The target is a bacterial BON domain-containing protein: MKPLTKLVATMVVLFALTGCQAMTGRTAGENIDDLTITTAVKARLAADKFSTLTRIDVDTVDRVVYLNGVVDSEHEKRRAEDIASLVGNVTKIINNLQVQTQPAPTPQ

The starting binder is a 113-residue nanobody: DVQLQASGGGSVQAGGSLRLSCVASQNVSDFESLGWYRQVPGSQRERVALILDEDITYAGSVEGRFTISRDNAKNSIYLQMNNLKPEDSAVYYCRAWSPGEYWGQGTQVTVSS

Backbone model:
Amino acid sequence: MKPLTKLVATMVVLFALTGCQAMTGRTAGENIDDLTITTAVKARLAADKFSTLTRIDVDTVDRVVYLNGVVDSEHEKRRAEDIASLVGNVTKIINNLQVQTQPAPTPQ
Amino acid sequence: DVQLQASGGGSVQAGGSLRLSCVASQNVSDFESLGWYRQVPGSQRERVALILDEDITYAGSVEGRFTISRDNAKNSIYLQMNNLKPEDSAVYYCRAWSPGEYWGQGTQVTVSS
């Protein structure tokens, strides 16, 4: 179920009101850490030599970074993962990037 | 063909130190990324320390205790591990990437409480 990131602007207001126990069970520092991680990963991806990395969707939950989107090559996919790992306090990276290119030739 | 030889593992009491070494068969400055990873049985391999281009980062669980370094003259990377804890026990692997991923054979680190 991916809509946990759903909606975030609207749900943030609702979470502040309805989720005081569940959503406010974390400290503000923990929520800021996830936002800081997302921002830093996006900034590093945008600064990289591969311009396609600017289109990667980045989400962070409990210091786990999720990379989603489409890149042009396996090189770009692996480099994006390594770039995300440069950000401090990241515990795990889930790389869901898809390589959008013609099917790779059989290596024969 | 790149070969990586890892060494320096062993058994140590909690609070102790170990230094892991990884010698590459070619110039380590040629790699885009160099790092140390570890694996506990039943878990996926996890990043411990990484050099990407010139930037260095650590897993949060080891930051402040572990230091990765590179010696280009000896074609080696190192992981200095201080203040070891039982949860640091794992097989440690060095990794090099340029594009083309290469792994060392691993070296066991065991930390007794």

The site is a mostly helical surface. It presents the target's basic R44, R78 and R79, acidic D82, polar H75 and S85, and hydrophobic I83 and L86. The nanobody meets it with all three CDR loops and its framework residue R47. Numbering is sequential along each chain and follows no antibody scheme.

Every structure here is computed, and every binding outcome comes from a predicted interface score, not a measurement. Each variant is built from and compared with the incumbent, the best design so far.

E32→T/D53→T is predicted to weaken binding. In the starting design, E32 in CDR1 and D53 in CDR2 both form salt bridges with target R79, and E32 also hydrogen-bonds to target H75. Threonine is short and neutral, and the variant cannot be placed reliably on the target. Losing both charges is a plausible cause, though their effects cannot be separated. The starting design remains the incumbent.

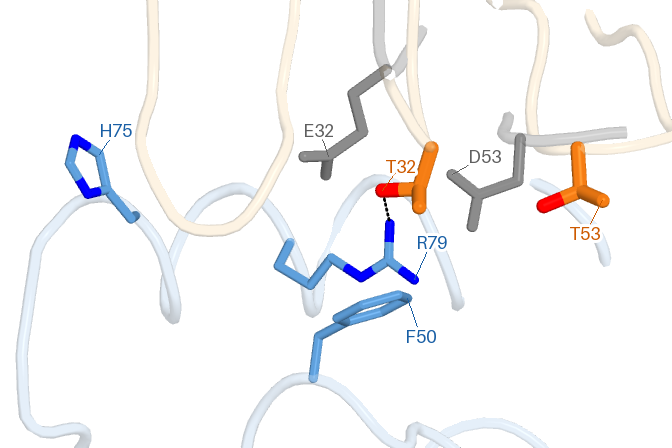
E32→T/D53→T near target F50, H75 and R79, with old side chains gray, new ones orange and target residues blue. Dashes in these pictures mark polar contacts in a single prediction; the text follows the consensus of the predictions, so the two can differ.

D53→E/D55→E scores above the starting design. Both CDR2 acids keep their charge and grow by a methylene group. Position 53 still pairs with target R79, while position 55 still pairs with target R44 and rests against target L86. Binder T57 gives up its hydrogen bond to the backbone of target L86. The longer side chains may reach their arginines more comfortably, but the contacts show no obvious gain. Both replacements are carried forward.

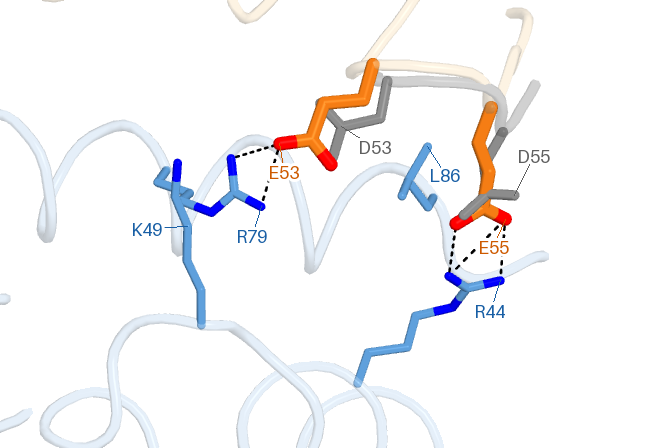
D53→E/D55→E with target R44, K49, R79 and L86.

P99→L, in CDR3, is predicted to strengthen binding greatly and joins the incumbent. The proline lies against target H75, whereas the leucine's backbone hydrogen-bonds to target R78. Nearby, binder W97 gains packing against target R79 and D82, plus a hydrogen bond to the latter. Because proline restricts the backbone, a reasonable inference is that its removal lets the loop settle better against the helix.

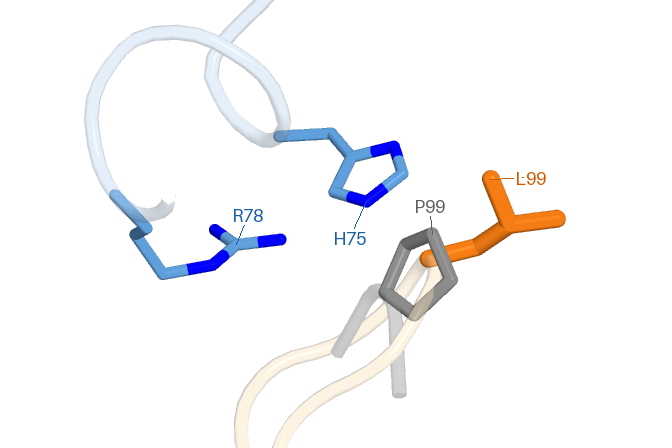
P99→L with target H75 and R78.

E101→Q leaves predicted binding about the same and is not kept. Although this CDR3 glutamate forms a salt bridge with target R78 in the starting design, in the incumbent it only lies against that arginine. The similarly sized glutamine does likewise, so the charge appears dispensable here.

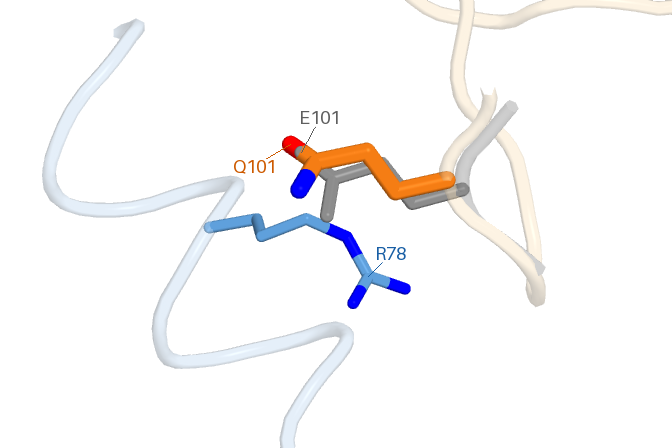
E101→Q beside target R78.

With S98→F, the design scores below the incumbent. This CDR3 serine only grazes target H75 and R78, and phenylalanine finds no consistent contact at all. Meanwhile, neighbouring binder W97 loses its contacts with target R79 and D82. The bulky ring probably disturbs the loop while offering nothing in return, and serine stays.

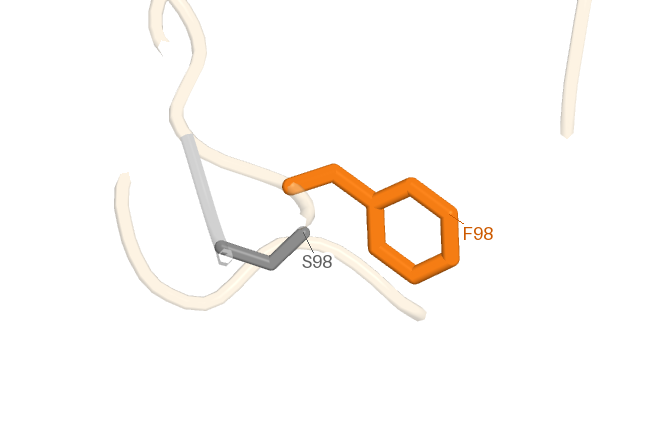
S98→F, with no target residue close enough to be drawn.

T57→N, in CDR2, is predicted to weaken binding and is set aside. Threonine hydrogen-bonds to the backbone of target S85 and sits against both S85 and L86. Asparagine bonds to the backbone of target L86 and touches only that residue, while binder L99 gains contact with target H75. The exchange suggests that one hydrogen bond is not as good as another, and that threonine's fit against target S85 matters.

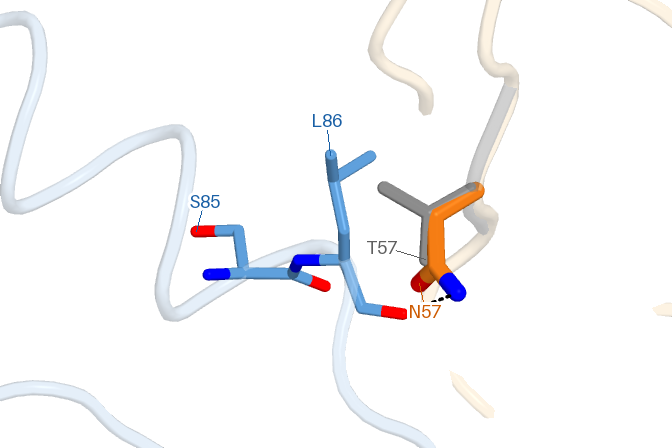
T57→N with target S85 and L86.

S33→H/T57→K scores far below the incumbent, so neither replacement is kept. Binder S33, in CDR1, hydrogen-bonds to target D82 in the incumbent, and binder T57 engages the backbone of target S85. With both small hydroxyl residues exchanged for larger ones, no dependable binding arrangement emerges. Crowding is possible at either position, and lysine may bring positive charge near target R44, but neither replacement can be singled out.

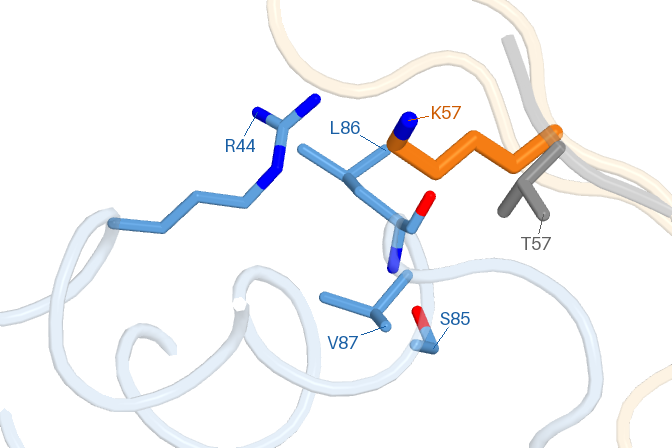
T57→K, with the variant laid onto the earlier design's pose, near target R44, S85, L86 and V87.

R95→L is predicted to weaken binding sharply. This CDR3 arginine forms a salt bridge with target D82, an acid on an otherwise largely basic surface. Leucine offers neither charge nor side-chain hydrogen bonds, and the variant's position on the target becomes uncertain. Since this is a single replacement, it points to R95 as an anchor, probably through that salt bridge. The arginine stays.

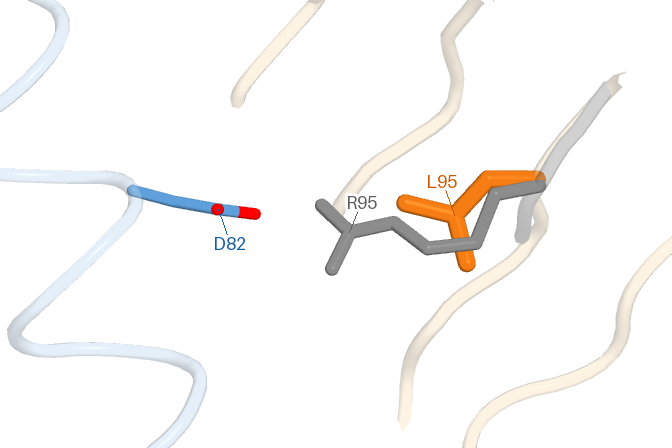
R95→L, with the variant laid onto the earlier design's pose, beside target D82.

G100→E scores about level with the incumbent, which keeps its glycine. Old and new residues alike merely brush target R78 from CDR3, and no salt bridge forms. Placing an acid near an arginine is evidently not enough to make them pair.

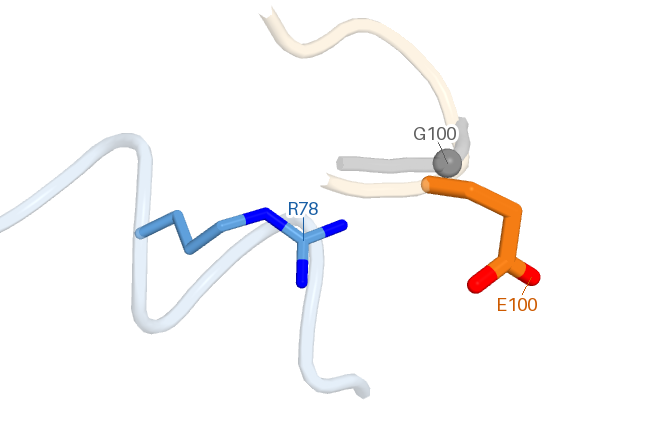
G100→E beside target R78.

L99→V makes little difference to predicted binding, and leucine is retained. Valine preserves the backbone hydrogen bond to target R78. Elsewhere, binder E32 gains a salt bridge with target K49 and the backbone of binder S98 bonds to target H75, without evident benefit. This fits the idea that the earlier gain at position 99 owes more to removing proline than to leucine's particular shape.

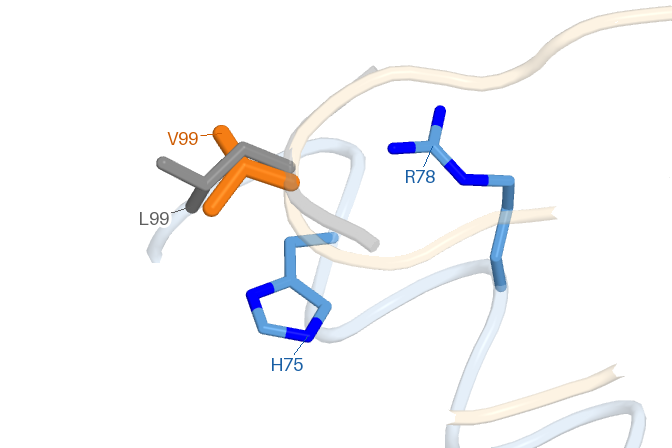
L99→V with target H75 and R78.

E55→V scores below the incumbent and is dropped. Valine maintains this CDR2 position's contact with target L86 but cannot form the glutamate's salt bridge with target R44. Hydrophobic contact alone seems insufficient where a long acid can supply both packing and a complementary charge.

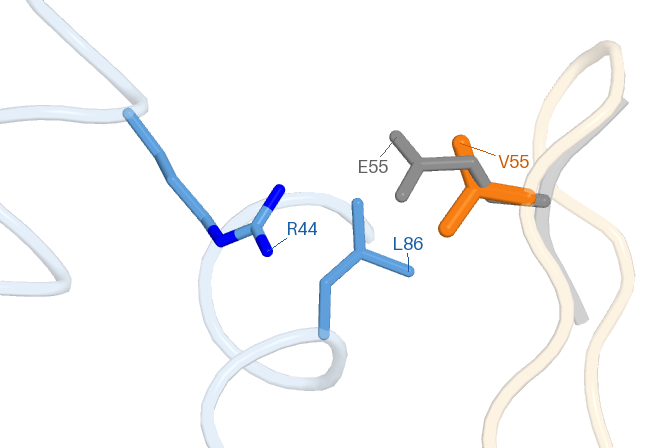
E55→V with target R44 and L86.

After L99→Q, predicted binding is essentially unchanged. Glutamine keeps the backbone hydrogen bond to target R78 and adds a hydrogen bond to target H75. The extra bond may only repay the cost of drawing polar groups away from water. Leucine, valine and glutamine thus serve about equally well, and the incumbent stands.

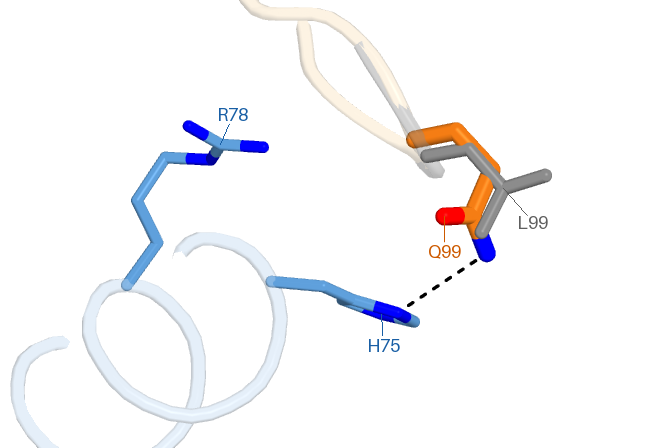
L99→Q with target H75 and R78.

E32→Q/L99→F is predicted to weaken binding greatly and is discarded. Binder Q32 still touches and hydrogen-bonds to target H75, but a hydrogen bond takes the place of the salt bridge with target R79. Binder F99 retains the backbone bond to target R78, and binder S98 gains one to target H75. Given the tolerance seen at position 99, the lost charge is the natural suspect. However, no variant isolates it, and the large aromatic ring could also contribute.

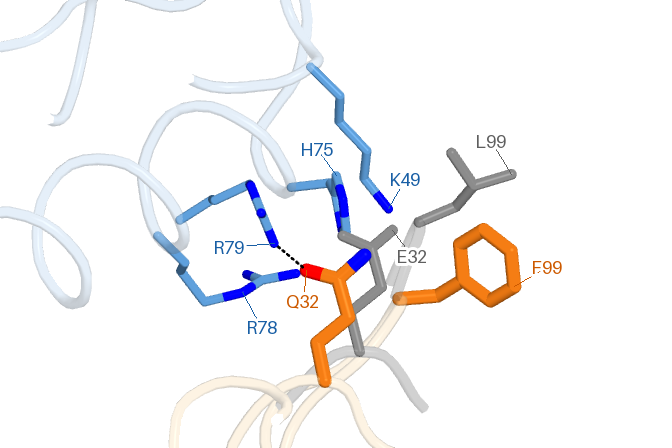
E32→Q/L99→F with target K49, H75, R78 and R79.

T57→P scores far below the incumbent and is not adopted. Proline still touches target L86 but loses both the packing and the hydrogen bond at target S85. It has no hydroxyl or backbone NH to donate, and its ring may distort this part of CDR2, which could explain why it fares worse than asparagine.

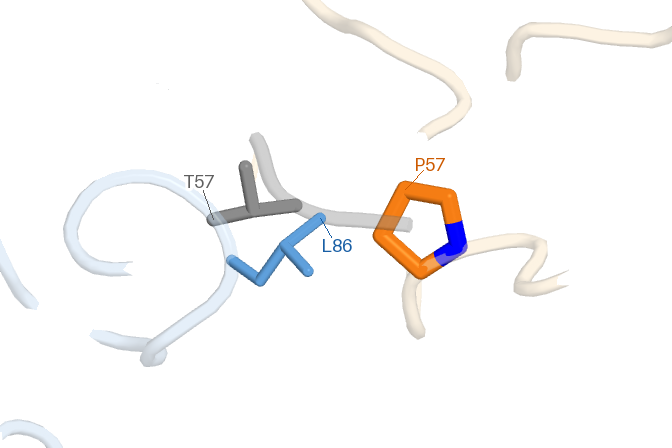
T57→P beside target L86, with the old binder laid onto the new pose.

For T57→Y, the prediction is weaker binding. Tyrosine lies against both target S85 and L86 but lacks the hydrogen bond to the S85 backbone. New salt bridges from binder R47 to target E81 and D82 do not make up the difference. Asparagine, proline and tyrosine all lose the same hydrogen bond, which supports the inference that threonine's short, well-placed hydroxyl is valuable. Threonine remains.

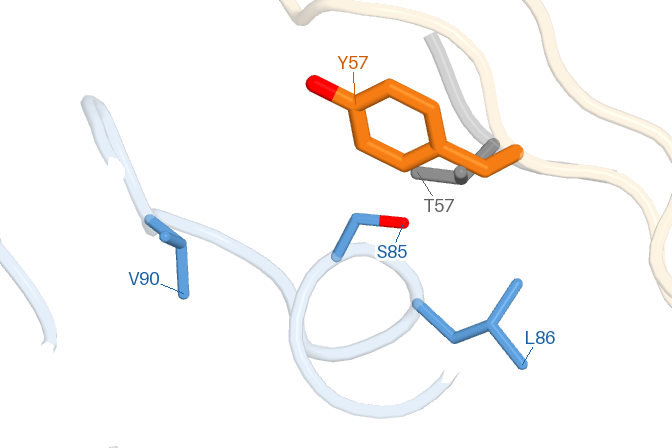
T57→Y with target S85, L86 and V90.

L50→S, in CDR2, is predicted to weaken binding by a wide margin. Leucine presses against target D82, whereas the smaller serine makes only glancing contact with target S85. The leucine probably fills space and may shield the target aspartate's polar interactions from water, so a hydrophobic residue can be useful even against a charged one. The incumbent is unchanged.

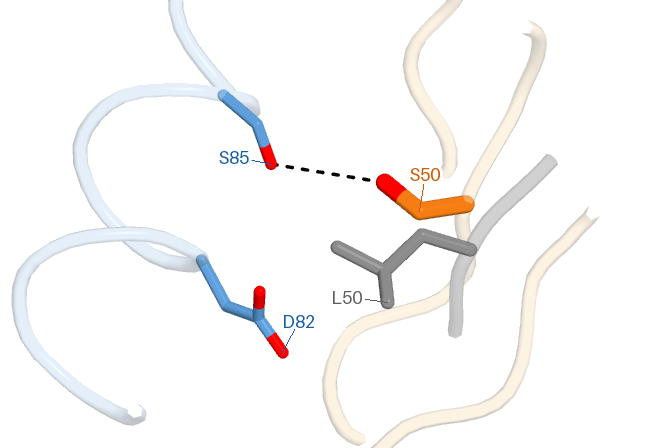
L50→S with target D82 and S85.

W97→L scores above the incumbent and is carried forward. From CDR3, leucine keeps the packing against target H75, R78 and R79 but gives up tryptophan's packing and hydrogen bond with target D82. Binder E32 now also lies against target R79. The backbone of binder S98 gains a hydrogen bond to target H75, while that of binder L99 loses its bond to target R78. The smaller side chain may let the loops seat better, though these mixed gains and losses do not settle the reason.

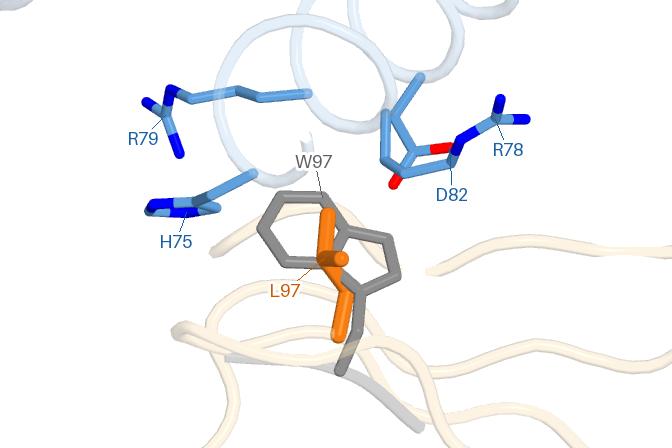
W97→L with target H75, R78, R79 and D82.

L52→I scores on a par with the incumbent and is not kept. This CDR2 leucine touches target D82, I83 and L86, and its isomer retains all but I83. Binder L50 also loses contact with target D82, while binder E32 gains a salt bridge with target K49. These shifts may offset one another, and they suggest that the cost of L50→S involves more than that one lost contact.

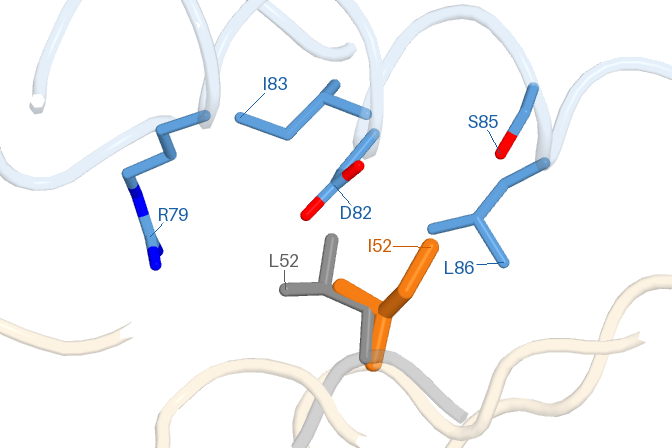
L52→I with target R79, D82, I83, S85 and L86.

The best design overall carries D53→E/D55→E/W97→L/P99→L. It scores far above the starting nanobody, and its interface is predicted with confidence.

Its sequence is: DVQLQASGGGSVQAGGSLRLSCVASQNVSDFESLGWYRQVPGSQRERVALILEEEITYAGSVEGRFTISRDNAKNSIYLQMNNLKPEDSAVYYCRALSLGEYWGQGTQVTVSS

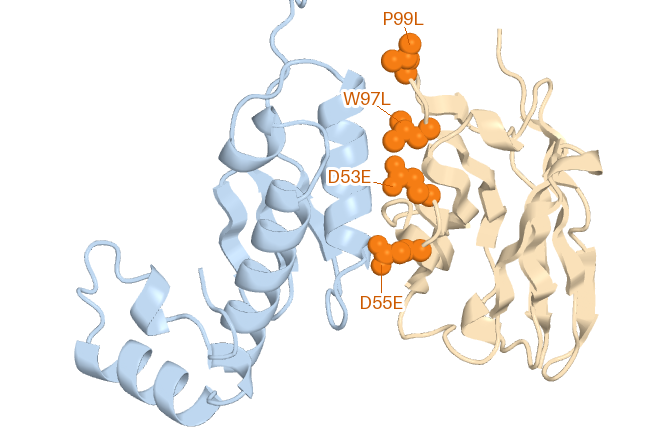
The whole final complex, with the target pale blue, the binder pale orange and the side chains that differ from the start as orange spheres.

Against this target, the predictions favor a binder that matches the site's charges. Glutamates at binder positions 32 and 53 face target R79, another at 55 faces target R44, and an arginine at 95 pairs with target D82. They also favor small hydroxyl residues: threonine at 57 for the backbone of target S85 and, less certainly, serine at 33 for target D82. Aliphatic side chains supply the packing, with leucine at 50, leucine or isoleucine at 52 against target L86, and leucine in preference to tryptophan at 97 against target H75, R78 and R79.

Binder position 99 accepts leucine, valine or glutamine, and an acid at 100 or 101 brings no clear advantage. The predictions argue against proline at 57 or 99, a bulky aromatic at 57 or 98, a small polar residue at 50, and replacements that remove the salt bridges to target R44, D82 or, probably, R79.